# Tuning an antibody Fv against a Buchnera nuclease

The target was the putative pre-16S rRNA nuclease of Buchnera aphidicola subsp. Cinara cedri. Its site consisted of strands rich in aromatic residues, bordered by lysine-rich helices and loops.

Target sequence: MIILCFDYGIKIIGIAIAETKLNYSTPIKSIFNNKKKNFWNQINIIINMWKPKYIVIGYPYKIKKKINKKIKKFAKEIKKKFKINFFLCDENYSTTEALLFLKEKKKKKKYCLHSISAKIILDSWIRKNI

Starting Fv: VH: QVQLVQSGAEVKKPGASVKVSCKASGYTFTDHYMNWVRQAPGQGLEWMGWIDPDADFPDYAQKVQGRVTMTADTSTSTAYMDLRSLRSDDTAVYYCARQVLRGGHLLMDVWGQGTTVTVSS VL: DIVMTQTPLSLSVTPGQPASISCKSSQSVVGVNGNNWLYWYLQKPGQPPQLLIYEVSNRFSGVPDRFSGSGSGTDFTLKISRVEAEDVGIYYCMQLLYTEPTFGQGTKVEIK

Modelled complex:
Amino acid sequence: MIILCFDYGIKIIGIAIAETKLNYSTPIKSIFNNKKKNFWNQINIIINMWKPKYIVIGYPYKIKKKINKKIKKFAKEIKKKFKINFFLCDENYSTTEALLFLKEKKKKKKYCLHSISAKIILDSWIRKNI
Amino acid sequence: QVQLVQSGAEVKKPGASVKVSCKASGYTFTDHYMNWVRQAPGQGLEWMGWIDPDADFPDYAQKVQGRVTMTADTSTSTAYMDLRSLRSDDTAVYYCARQVLRGGHLLMDVWGQGTTVTVSS
Amino acid sequence: DIVMTQTPLSLSVTPGQPASISCKSSQSVVGVNGNNWLYWYLQKPGQPPQLLIYEVSNRFSGVPDRFSGSGSGTDFTLKISRVEAEDVGIYYCMQLLYTEPTFGQGTKVEIK
């Protein structure tokens, strides 16, 4: 099955995809979170391209942040607009792991930090839930 | 063996509050969402909301938004539903139901025994 | 909100005979991936609901193969090929796609 993962940020959203039968996730891209219509148009294109069964969204477990309400609103809007059920996944340490991935793999020009963070979140979620 | 054991029946007057508990056993409580569903006498099932017990992330049905609080105590593996400003039409059996992902399928697979809440003037 | 409409609301069946329950949704329950988010529950007398069928046609663990589900989009059917005494209760369909899960009004199945 296809699963799409978001690392939701106030300014930038990282995106990754997995086919669970392949036991492998891929960072796709990052998009700017600065315009409501253009932002949702990009999300719509990605969702209709991949047609995922589920959405996974990074969430800062045990840390109350201003962004938590925005993540909740984003998750509900995804379900409303695209008819996709979602899960939250703890995003702690995903940025640190993404930095290590970029250094070891020497893939800085191909991947951005936010899409690697989304990959790490998605890999973690798949290991726990699939 | 997975089990959800709910608190006992309650009788309340209009305007009061009720807090129903749901104690989970036989699985890792923080790994799965908990739903709350009610059933008025002679009526069908009505979803009230859900909570991610690890994230403390509840979401509520519009009909009860503003009157309900769903919480979880991870140290006791217990979910709670607190319904305030009770009305006679809140008289129902209240169920908790575990949500799991199994083989890529989303299921509400295990339900508590139910808690009867009676609101009478 | 998505309304789930079941027919019939009550069904009296001779033991060993088949039963069929219809569930219709006011809007499609098909997700973007093509999955039909349609579920069936049985509530036996004095018991909580129990899951029978998930995602249209998949039997839950321990559910006898005399239960089968079918349909797509807005029209769904639960069939019991041979009704037994333990099948007595109220059957509910449910959708798990839209903002809030919604249930059908229920179909009471009784033995004659």

Every structure here was computed, and each mutation's effect was judged from a model's rating of the interface, not measured. Binder residues are marked heavy or light, and all others belong to the target. Numbering is sequential along each chain.

## 1. Light Y98

Y to H at light position 98 replaced a CDR-L3 tyrosine that lay against K83 and hydrogen-bonded to it. The mutation was predicted to be severely damaging. The model could not place the variant reliably, so the starting Fv remained the template. Histidine may have been too small and polar to cover the lysine.

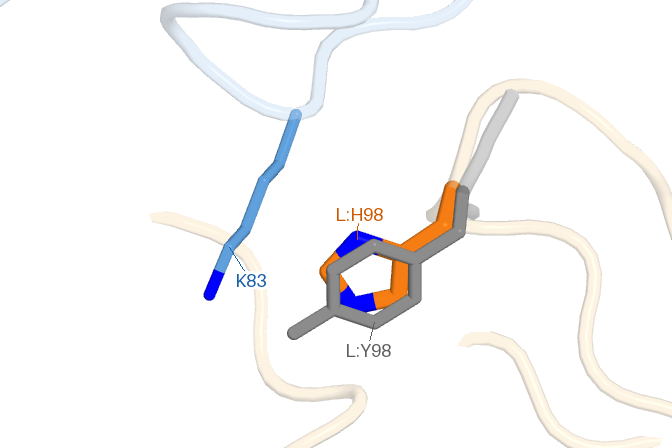
Y to H at light position 98, overlaid on the template's pose near K83, with the old side chain gray, the new orange and the target blue. The close-ups each come from a single predicted structure, whose polar contacts are dashed; only those that persist from model to model count as bonds in the text.

## 2. Heavy D52 and light V32

D to N at heavy position 52 altered a hydrogen-bond partner of Y61, while V to W at light position 32 enlarged a residue touching I47, K51, P52 and I84. The pair was predicted to be neutral and was not kept. Asparagine preserved the bond. Tryptophan met I47, N48, F82 and I84 and bonded to the F82 backbone, but light N33 left P52 and light Y98 lost its K83 bond, perhaps offsetting any gain.

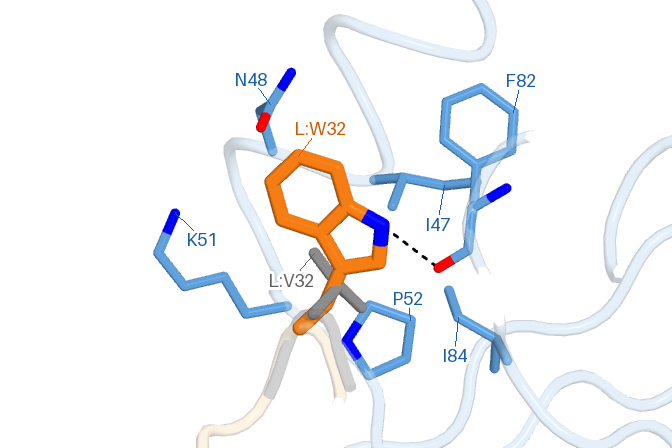
V to W at light position 32, among I47, N48, K51, P52, F82 and I84.

## 3. Heavy L101

In CDR-H3, L to I at heavy position 101 reshaped a side chain nestled against Y54, F87 and W125. It was predicted to be tolerated, leaving the template unchanged. Isoleucine reached the same rings, suggesting that either aliphatic shape suited this patch.

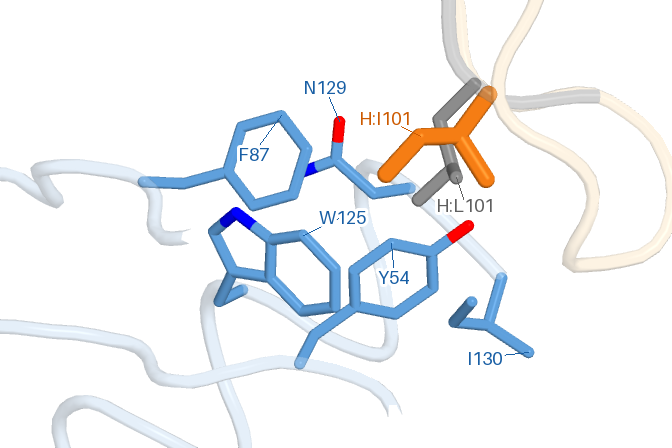
L to I at heavy position 101, beside Y54, F87 and W125.

## 4. Heavy F57

F to L at heavy position 57 removed a ring resting on K72, F86 and L88. By the model, binding was about as likely as before, and the template stood. Leucine touched Y59 and K72, while heavy Y33 lost its bond to the L88 backbone. The contacts did not explain why these losses cost so little.

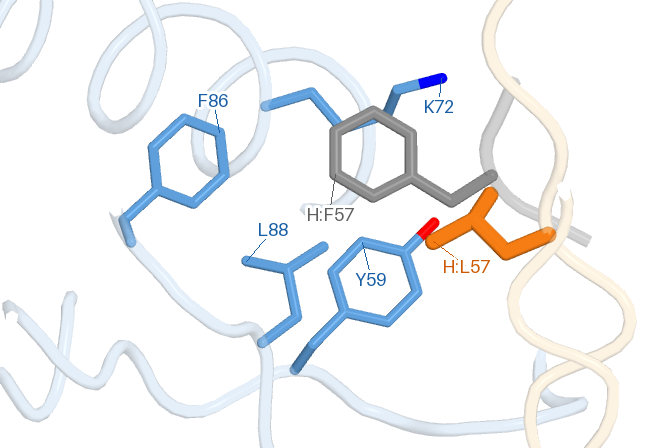
F to L at heavy position 57, with Y59, K72, F86 and L88.

## 5. Light N33

N to Q at light position 33 lengthened an amide side chain lying against P52 and K53. The prediction was neutral, so asparagine stayed. Glutamine retained only K53. Light Y98 again lost its hydrogen bond, suggesting that this bond alone did not explain step 1.

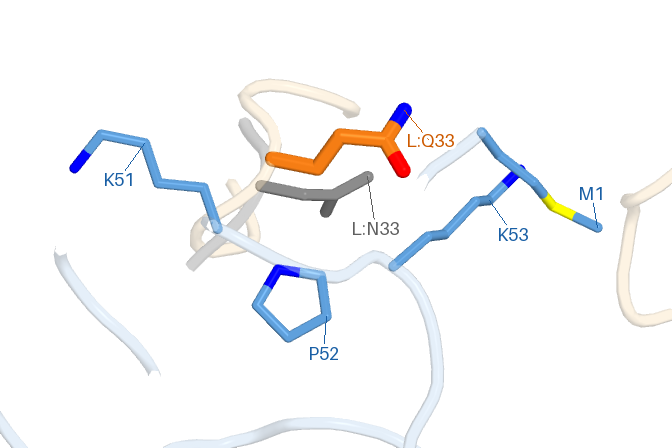
N to Q at light position 33, near P52 and K53.

## 6. Heavy D31 and Y33

This step combined D to W at heavy position 31 with Y to W at heavy position 33. The aspartate had formed a salt bridge with K128, and the tyrosine a hydrogen bond to the L88 backbone. Together they were predicted to be beneficial, and the variant became the template. Heavy W31 lay along K128 and heavy W33 against F86. Broad nonpolar contact may have outweighed the polar bonds, though this step could not apportion the credit.

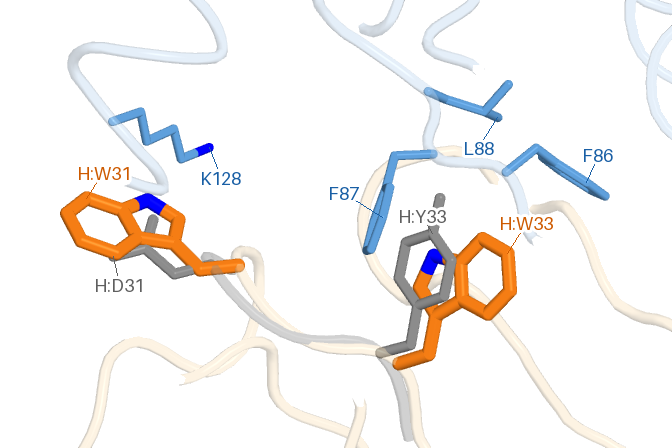
D to W at heavy position 31 and Y to W at heavy position 33, with F86, L88 and K128.

## 7. Heavy W50

W to L at heavy position 50 shrank another residue touching F86. Predicted to be tolerated without gain, it was not adopted. Leucine made no lasting contact, and heavy F57 also slipped off F86. Heavy W33 possibly covered that ring well enough.

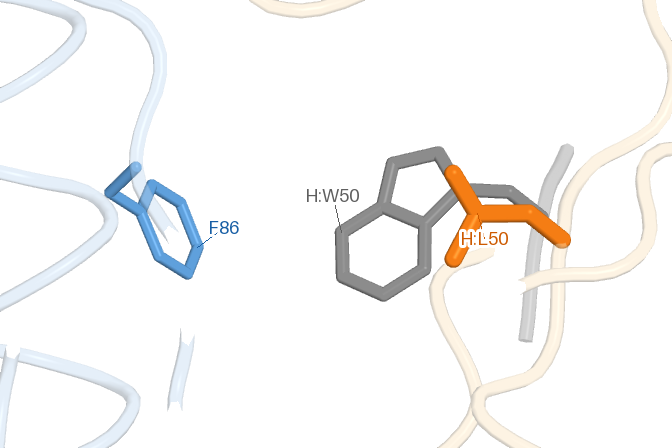
W to L at heavy position 50, beside F86.

## 8. Heavy L106 and light L97

L to T at heavy position 106 accompanied L to K at light position 97. The heavy leucine had contacted Y54, N85 and F87, with a backbone bond to Y54, and the light one had touched K83. The variant was far less likely to bind, by the model, and was dropped. No dependable arrangement emerged. Lost hydrophobic cover, repulsion from K83, or both could have been responsible.

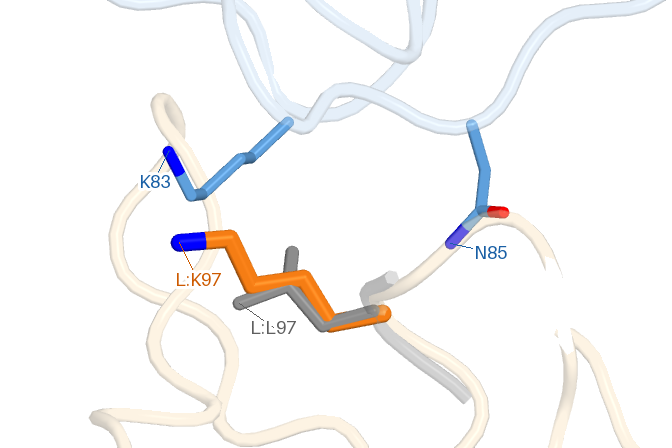
L to K at light position 97, overlaid on the template's pose near K83 and N85.

## 9. Light V32 and N33

V to A at light position 32 was paired with N to Q at light position 33. Valine had touched I47, K51, P52 and I84, and asparagine K53. The combination was predicted to be strongly deleterious and was discarded. Alanine reached only K51 and I84, while glutamine met I2, P52 and K53. Given step 5, alanine's small size was the likelier cause, although the template had since changed.

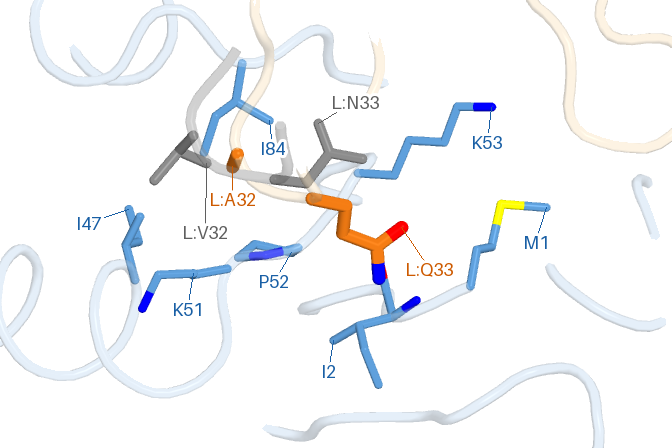
V to A at light position 32 and N to Q at light position 33, with I47, K51, P52, K53 and I84.

## 10. Heavy D54

D to R at heavy position 54 reversed the charge of a residue that touched Y61 and paired with K62. This was predicted to be advantageous and entered the template. Arginine kept Y61 and formed a salt bridge with D90, despite approaching the positive K128. The backbones of heavy A55 and heavy P58 gained bonds to K72 and K76, respectively, so CDR-H2 may have seated better.

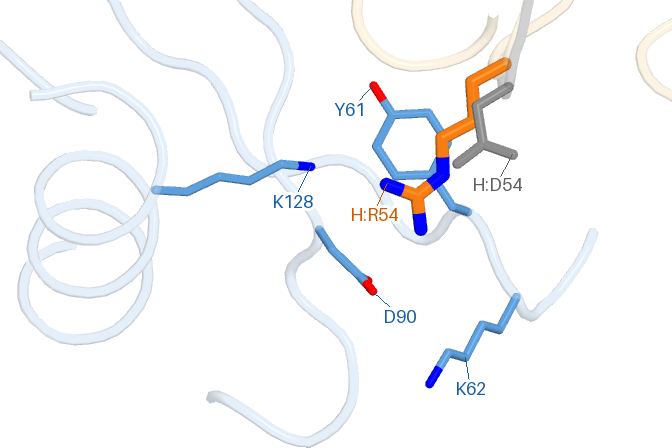
D to R at heavy position 54, among Y61, K62, D90 and K128.

## 11. Heavy W31 and light N33

W to D at heavy position 31 reverted the residue lying on K128, and N to Y at light position 33 put a ring beside P52 and K53. The modelled effect was neutral, and neither was carried forward. Aspartate regained its salt bridge, and tyrosine added M1 and I2, apparently without net benefit.

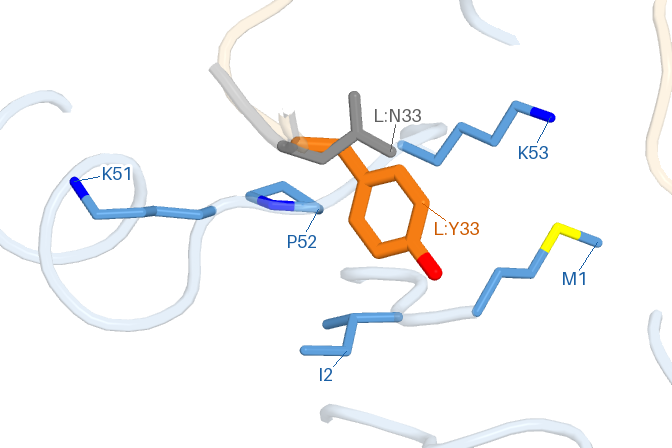
N to Y at light position 33, near M1, I2, P52 and K53.

## 12. Light V32

V to L at light position 32 extended the side chain contacting I47, K51, P52 and I84. It was predicted to be tolerated, and valine remained. Leucine held only K51, so lost contacts alone could not explain step 9. Some minimum bulk may have mattered more.

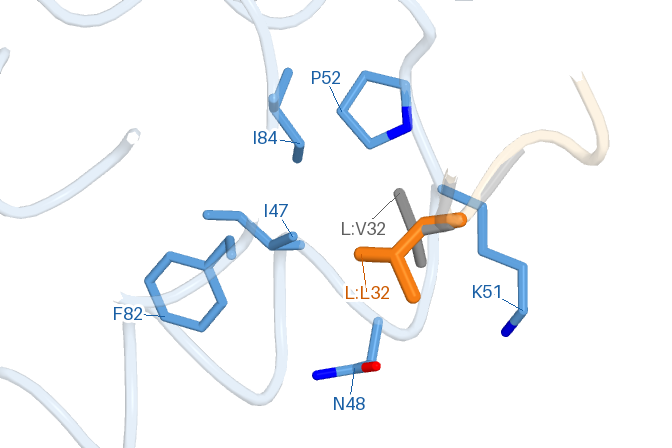
V to L at light position 32, with I47, K51, P52 and I84.

## 13. Light P101

P to Y at light position 101 changed a CDR-L3 residue with no consistent target contact. The variant was more likely to bind, by the model, and became the template. Tyrosine only grazed K79, but the light L96 backbone now bonded to that lysine and light T99 rested against it. The benefit plausibly came from repositioning the loop.

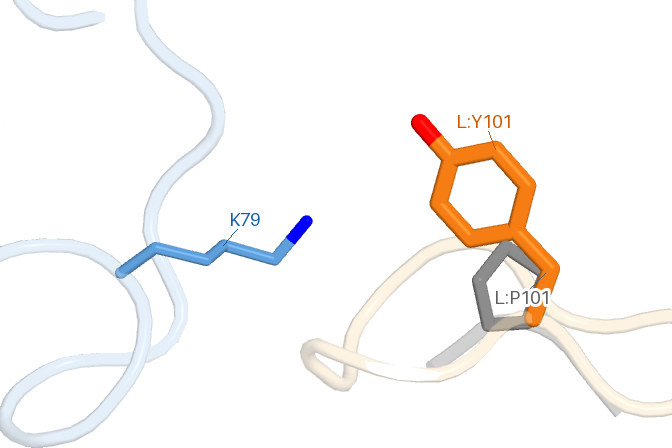
P to Y at light position 101, beside K79.

## 14. Heavy L106 and light Y101

L to F at heavy position 106 came with Y to W at light position 101. Leucine had touched N85 and F87 and bonded through its backbone to Y54, while tyrosine had brushed K79. The pair was predicted to be deleterious and was not kept. Phenylalanine added packing against Y54 and tryptophan skimmed K79 and N85, but light L96 lost its K79 bond. Either larger ring might have crowded the interface.

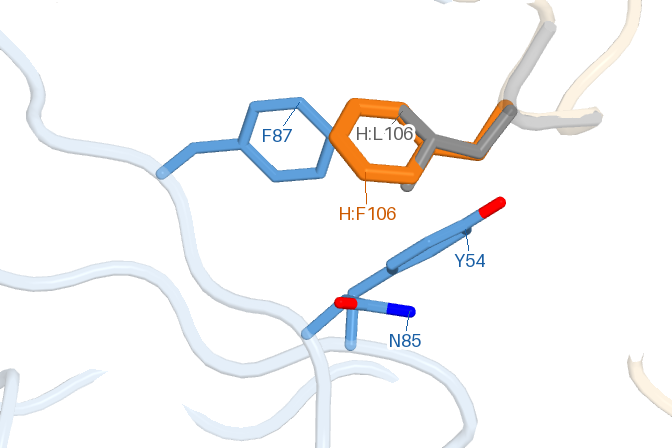
L to F at heavy position 106, with Y54, N85 and F87.

## 15. Heavy W31

W to D at heavy position 31, this time alone, removed the ring lying on K128. The prediction was neutral, and the template stayed. Aspartate paired with K128, while heavy R54 lost its bridge to D90. This pointed to heavy W33 as the likelier source of the gain in step 6, albeit on a later template.

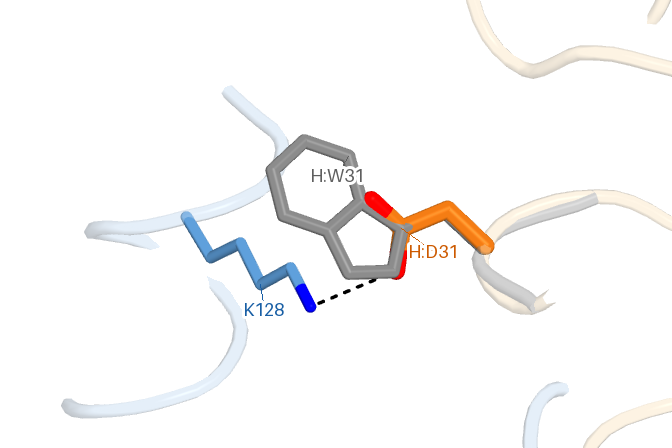
W to D at heavy position 31, beside K128.

## The best design and what the predictions favored

The step 13 variant ranked highest and was far more likely to bind than the start, by the model. It carried heavy W31, heavy W33, heavy R54 and light Y101.

Final Fv: VH: QVQLVQSGAEVKKPGASVKVSCKASGYTFTWHWMNWVRQAPGQGLEWMGWIDPRADFPDYAQKVQGRVTMTADTSTSTAYMDLRSLRSDDTAVYYCARQVLRGGHLLMDVWGQGTTVTVSS VL: DIVMTQTPLSLSVTPGQPASISCKSSQSVVGVNGNNWLYWYLQKPGQPPQLLIYEVSNRFSGVPDRFSGSGSGTDFTLKISRVEAEDVGIYYCMQLLYTEYTFGQGTKVEIK

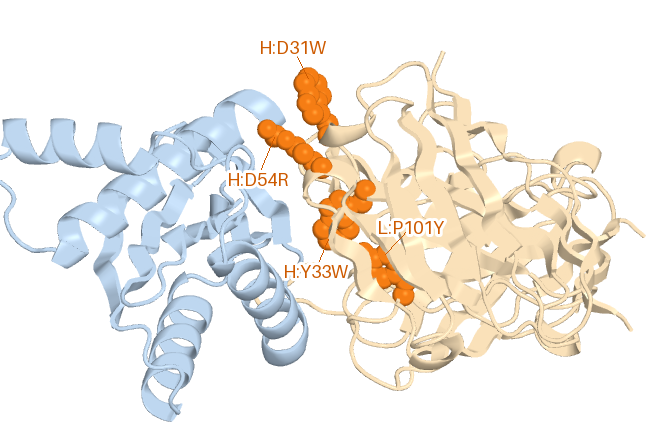
The whole final complex, with the target pale blue, the binder pale orange and side chains differing from the start as orange spheres.

The predictions favored hydrophobic cover over the aromatic strands: tryptophan at heavy position 33 against F86, leucine or isoleucine at heavy position 101 against Y54, F87 and W125, and leucine at heavy position 106. Around that core, they favored arginine at heavy position 54 near D90, tyrosine at light position 98 on K83, and tyrosine over proline at light position 101, with its loop engaging K79. Light position 32 appeared to need at least valine's bulk. Heavy positions 31, 50, 52 and 57 and light position 33 accepted the alternatives tried.

The predictions argued against histidine at light position 98. From paired mutations only, they also cautioned against alanine at light position 32, lysine at light position 97, threonine or phenylalanine at heavy position 106, and tryptophan at light position 101.